Designing a nanobody against V-type ATP synthase subunit F

The target is subunit F of a V-type ATP synthase from Anaerolineae, or possibly one domain of it. The site spans a strand and a neighboring helix, with both nonpolar and acidic side chains.

Target sequence: MGRLMVITTPDLVSGFQLAGVETFAVEDVEAAEEVLQQLLTGGEASLIVVQRALLEAMNPRLQRQAEASYQPVVMAIPGGLPTLTRGERRRHVSALLRRAIGFQITFGGEQPTGSK

Starting nanobody: EVQLVESGGGLVQPGGSLRLSCAASGFTLRYWDMAWFRQAPGKEREGVSGIRLLRGTTYYADSVKGRFTISSDNAKNTVYLQMNSLRPEDTAVYYCARALIVNSGVLDPSKMDYWGKGTLVTVSS

A model of the two together, with the target as the first chain:
């Protein structure tokens, strides 16, 4: 069973890591391209979630490869939020994952609500 | 969850060799930057060797160049440190660590997000 893997900027990485999601923190588009290119052919992922701003800045050939990929599927999440408090950032990450893939994550002290 | 477990430490005479292993779980090793650090009693933790696994690029502190070799076995999700021509000043607890940010400084301990518990290497006659 392939895994969910995330490519994002450092500001969002901790939210995904607390949820147990393998998350790559990248500071620039070149690093993001390098990781994505390897994940597309590596066979470890079934779903790759990429911050939209990173994906849109990648070279066009890689963007087309990602869009066409069937296994793994590549999905973009909205990028760039203004200044958020720590609690707002946690809720935002949870909401993004829930909307995009139906994944519910638990941050310390919270219980998951429902399933399916 | 991410875990790093070091092994292979022990007591060795000067001039001897040891091979340290760092078994990784909870992530796919070959995408990550990994490093070995060491801390001798009363000293700050210092970088020893690092590897950017996507490219196979290796890094070494000047004090260990030519004596130590970092490598990996991605199928076993394991990083190794081969230590040759050991000296008493190599005595330390050796730690395996994973870099937080892809393509950042691999010998800077402030750039690491996960650490192993360490394995003791003692070089003494």

Residues are numbered sequentially along each chain, without an antibody scheme. All structures and binding outcomes here are computer predictions, not measurements. Each step alters the working design, the best nanobody so far, and is compared with it.

1. W32P+I101V is likely a setback. In CDR1, W32 hydrogen-bonds to target E22 and lies against T23 and F24, whereas proline, with no donor and little reach, makes no lasting contact. In CDR3, the shorter V101 keeps target A25 and E27 but loses P10. Either loss could matter, and the starting design stays.

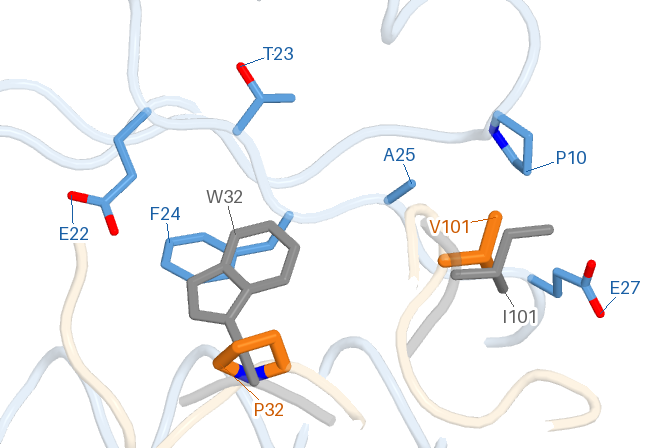
W32P+I101V near target P10, E22, F24 and E27, with old side chains gray, new ones orange and target residues blue. The close-ups each come from a single predicted structure, whose polar contacts are dashed; the text goes by what most predictions agree on, which may be fewer bonds.

2. The W32E+R55Y variant looks like a far worse binder than the working design. The model cannot place it reliably. Glutamate at 32 would bring negative charge toward target E22, while tyrosine cannot reproduce the salt bridges from CDR2's R55 to target E30 and E34. Both changes seem ill suited to an acidic surface.

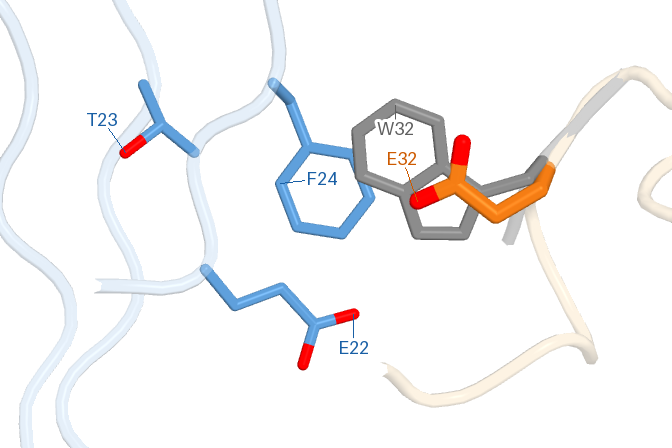
W32E laid onto the earlier design's pose, beside target E22, T23 and F24.

3. Relative to the working design, Y31F+V102I seems to favor complex formation. Without its hydroxyl, CDR1 residue 31 gives up a hydrogen bond to target E44, but its ring reaches V35 while keeping F24, Q38 and L39. In CDR3, I102 retains valine's contacts with target F24, V26 and V35 and its backbone hydrogen bond to A25. Elsewhere, binder R30 gains a bond to the target's Q38 backbone, and W32 loses its bond to E22. The pair may fill this nonpolar patch better, and both swaps carry forward.

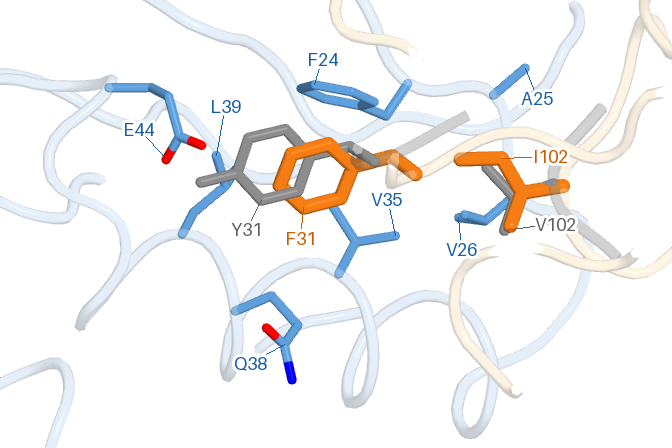
Y31F+V102I among target F24, V26, V35, L39 and E44.

4. F31Y is likely a step backward. The restored hydroxyl bonds to target E44 again, but the ring leaves V35 and binder R30 loses its hold on the Q38 backbone. This reversal isolates position 31, suggesting that snug nonpolar packing is worth more here than the hydroxyl's bond. F31 stays.

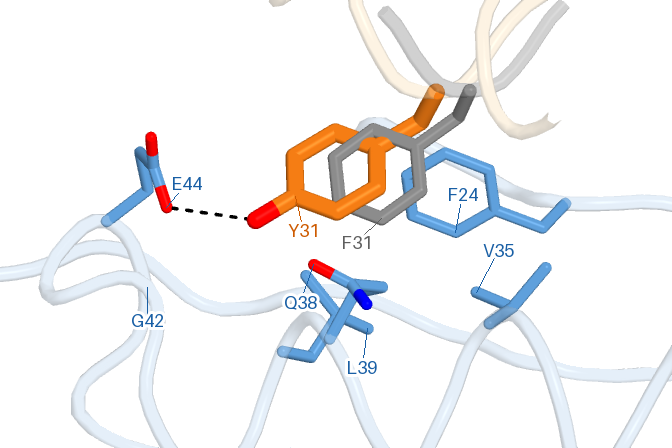
F31Y beside target F24, V35, Q38, L39 and E44.

5. The F27N+L54M variant looks like a weaker binder than the working design. CDR1 residue 27 only grazes target E22 in either form. In CDR2, leucine rests on target E34, V35 and Q38, and the unbranched methionine misses Q38. That lost packing could explain the result, though removing F27's ring might also unsettle its loop.

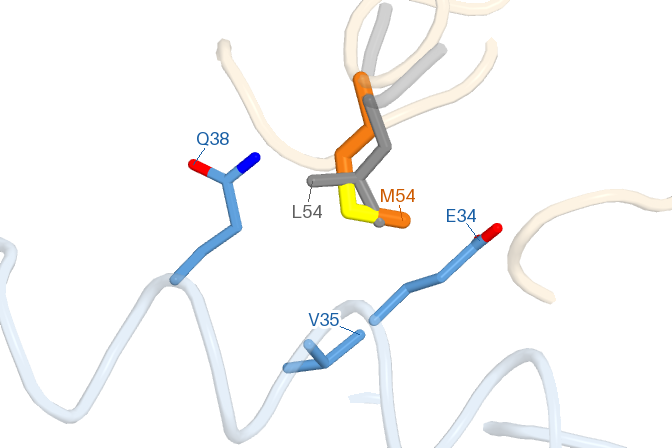
L54M against target E34, V35 and Q38.

6. Compared with the working design, F31Y+N103S seems to strongly disfavor complex formation. Y31 again trades target V35 for a hydrogen bond to E44. In CDR3, serine preserves asparagine's hydrogen bond to target E34. The drop exceeds that of F31Y alone, which points to an added cost from N103S, though the contacts do not explain it.

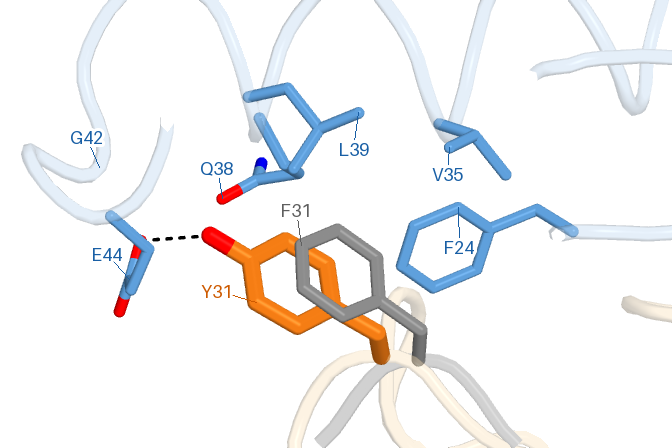
F31Y with target F24, V35, Q38 and E44.

7. R98N+I102T is likely a major setback. No dependable binding arrangement emerges. CDR3's R98 only brushes target Q17, while I102 sits against F24, V26 and V35, where threonine would introduce a hydroxyl among nonpolar groups. That mismatch is plausible, but R98 could also matter for the loop's shape.

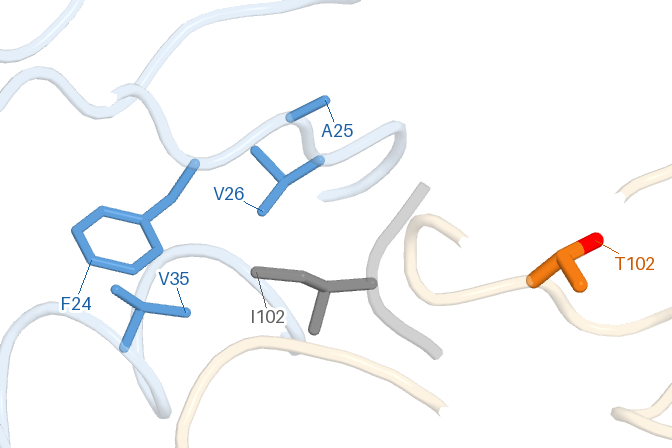
I102T laid onto the earlier design's pose, near target F24, V26 and V35.

8. The I102F variant looks like a much poorer binder than the working design. Phenylalanine keeps the backbone bond to target A25 and contact with V26 and V35, but leaves F24 for A31 and E34 on the helix. Binder F31 also loses target V35. The ring appears too bulky for isoleucine's place, so nonpolar character alone is not enough.

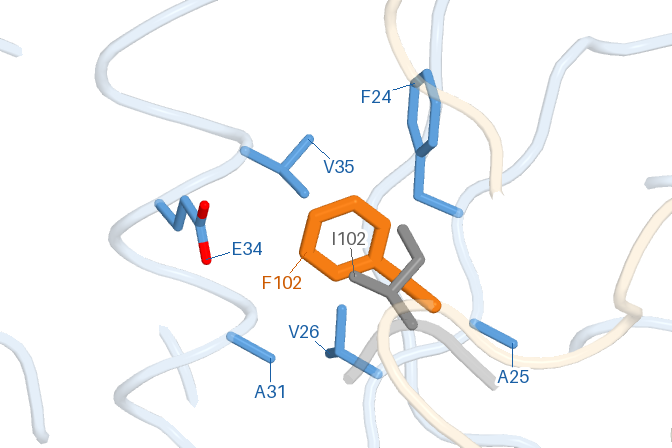
I102F among target F24, V26, A31, E34 and V35.

9. Relative to the working design, F31V seems to weigh heavily against complex formation. The variant has no convincing position on the target. Valine is nonpolar but probably too short to span target F24, V35, Q38 and L39 as phenylalanine does. With no other swap involved, this marks position 31 as a likely anchor.

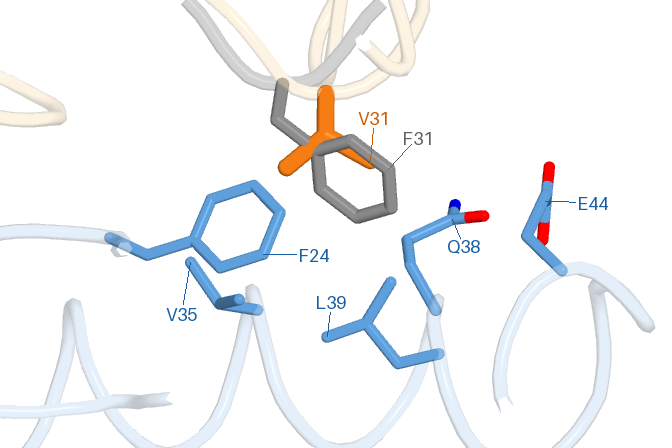
F31V near target F24, V35, Q38 and L39.

10. W32Y is likely an improvement. In the working design, W32 lies against target T23 and F24 but no longer bonds to E22. Tyrosine gives up T23, keeps F24 and hydrogen-bonds to E22. A smaller ring tipped with a donor seems to suit this border between nonpolar and acidic surface. Y32 joins the working design.

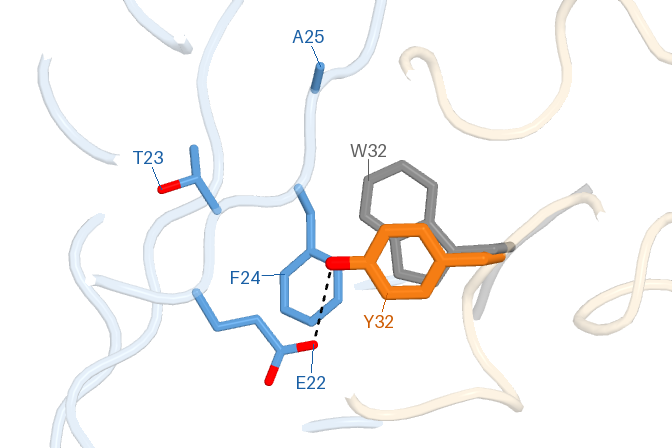
W32Y beside target E22, T23 and F24.

11. The I102S variant looks like a far weaker binder than the working design. Serine loses both the packing on target F24, A25, V26 and V35 and the backbone bond to A25, merely skimming E27 and A31. Binder N103 also lets go of target E34, and R55 of E30. A small polar residue apparently cannot seat CDR3 here, and neighboring contacts suffer too.

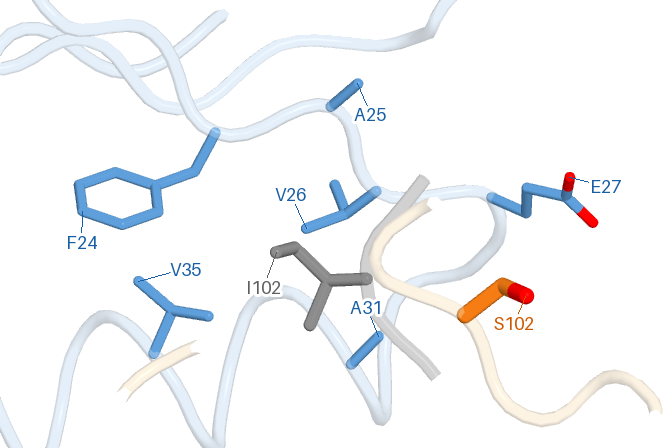
I102S near target F24, A25, V26 and V35.

12. Against the working design, F31L+R98L seems to sharply disfavor complex formation. The model finds no trustworthy arrangement. Leucine lacks the broad flat face that F31 lays on target F24, V35 and L39. R98L removes a charge but little direct contact, only a faint touch on target Q17. The two effects cannot be separated.

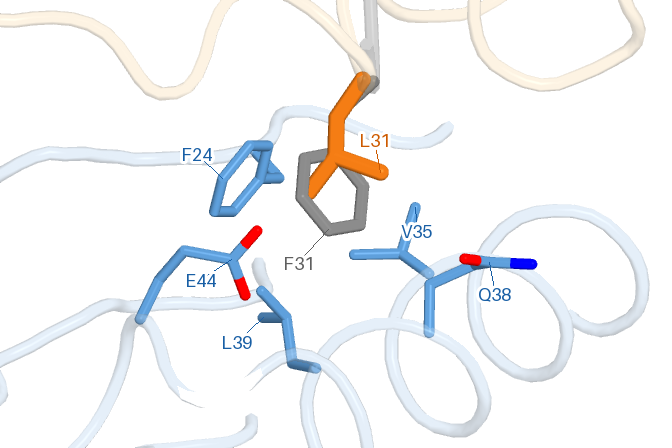
F31L beside target F24, V35, Q38 and L39.

13. F31Y+L100D is likely a large setback. Its placement on the target is uncertain. L100 in CDR3 lightly touches target V13, Q17 and A25, and aspartate would put a charge into those mostly nonpolar surroundings. F31Y alone cost less in step 4, so L100D may add harm, although that comparison predates Y32.

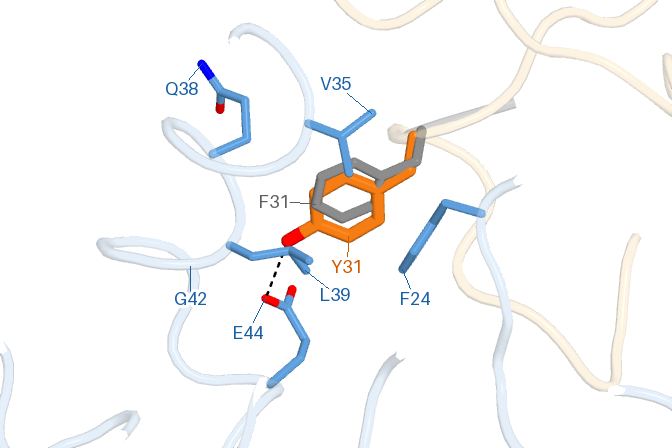
F31Y near target F24, V35, L39 and E44.

14. The I102Y+N103T variant looks like a much worse binder than the working design. It too lacks a reliable bound position. Tyrosine brings a ring where phenylalanine already fared badly, and the shorter threonine may not reproduce N103's bond to target E34. Crowding at 102 is a reasonable but unproven explanation.

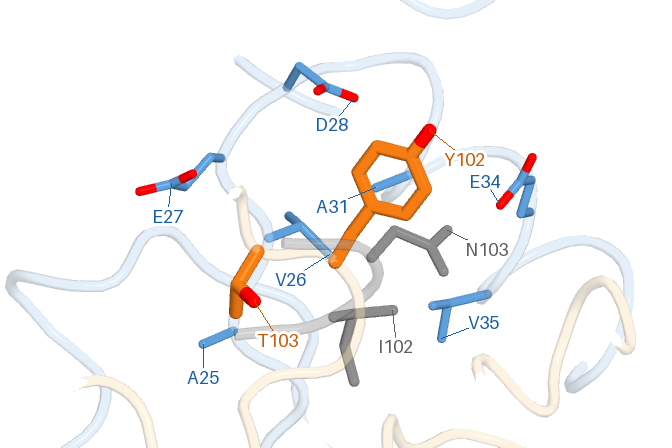
I102Y+N103T laid onto the earlier design's pose, near target V26, A31, E34 and V35.

15. Relative to the working design, R55H+I101E seems to strongly hinder complex formation. Histidine touches and hydrogen-bonds to target E34 but loses arginine's salt bridges to E30 and E34. E101 keeps target P10, loses A25 and sets its negative charge close to E27. The nanobody shifts on the target, plausibly through weaker attraction and new repulsion together.

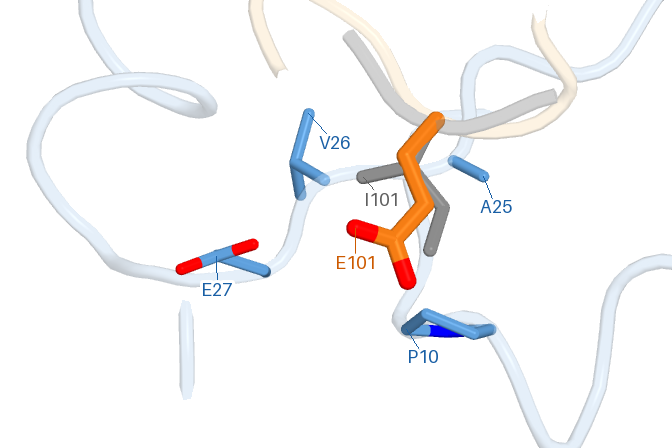
I101E beside target P10, A25 and E27.

16. F31L+L54A is likely a substantial setback. L31 still meets target F24, Q38 and L39 but misses V35 and E44. Alanine at 54 has no persistent contact where leucine covered target E34, V35 and Q38. Both swaps strip packing from the same helix, and both probably contribute.

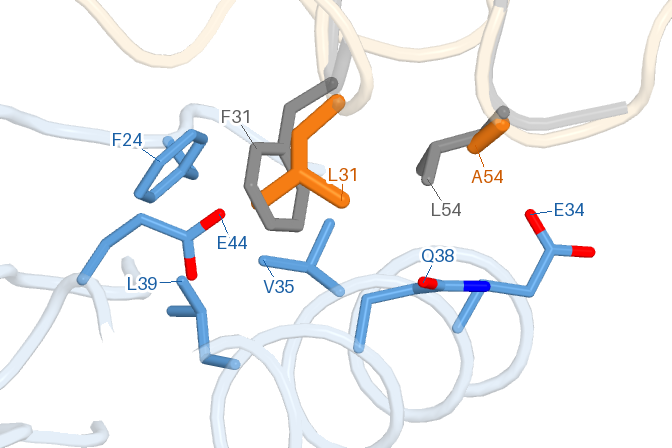
F31L+L54A near target F24, E34, V35 and Q38.

17. The N103K+S104T variant looks like a far poorer binder than the working design. Despite its positive charge, lysine makes no stable contact in place of N103's hydrogen bond to target E34, and binder R55 loses its salt bridge to E30. CDR3 residue 104 stays off the target in either form. Complementary charge apparently helps little without suitable geometry, though S104T may also affect the loop.

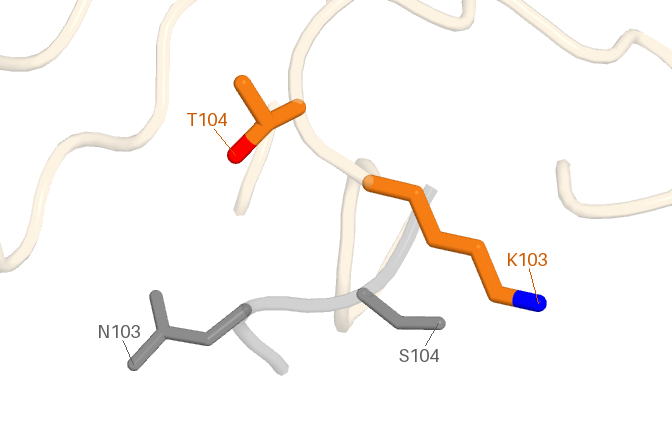
N103K+S104T, with the old binder laid onto the new pose and no target residue close enough to draw.

The best design is the one from step 10, carrying Y31F+W32Y+V102I. It is predicted to bind far better than the start, with moderate confidence in the modelled interface.

Final nanobody: EVQLVESGGGLVQPGGSLRLSCAASGFTLRFYDMAWFRQAPGKEREGVSGIRLLRGTTYYADSVKGRFTISSDNAKNTVYLQMNSLRPEDTAVYYCARALIINSGVLDPSKMDYWGKGTLVTVSS

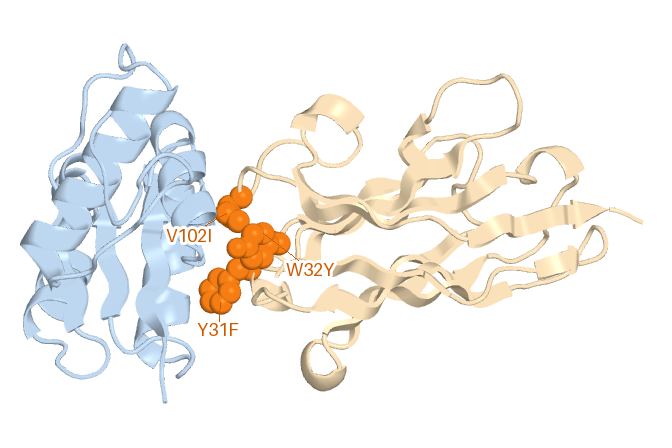
The final complex, with the target pale blue, the binder pale orange and side chains that differ from the start as orange spheres.

The predictions favor a closely fitted nonpolar core on target F24, V26, V35 and L39. Binder position 31 does best with phenylalanine, ahead of tyrosine and far ahead of valine. Position 102 suits a branched aliphatic residue such as isoleucine, with its backbone bonded to target A25, and fares badly with bulky phenylalanine or small, polar serine. Binder L54 and I101 extend the packing, though they were changed only alongside other swaps.

Around that core, the predictions favor well-placed donors and positive charges facing the target's acidic residues. Y32 bonds to target E22, and the best design retains T28 against R3 and E22, R30 against Q38 and E44, R55 against E30 and E34, and N103 against E34. They argue against shrinking the anchoring side chains, trading core packing for a hydrogen bond and, more tentatively, placing negative charge near target E22 or E27.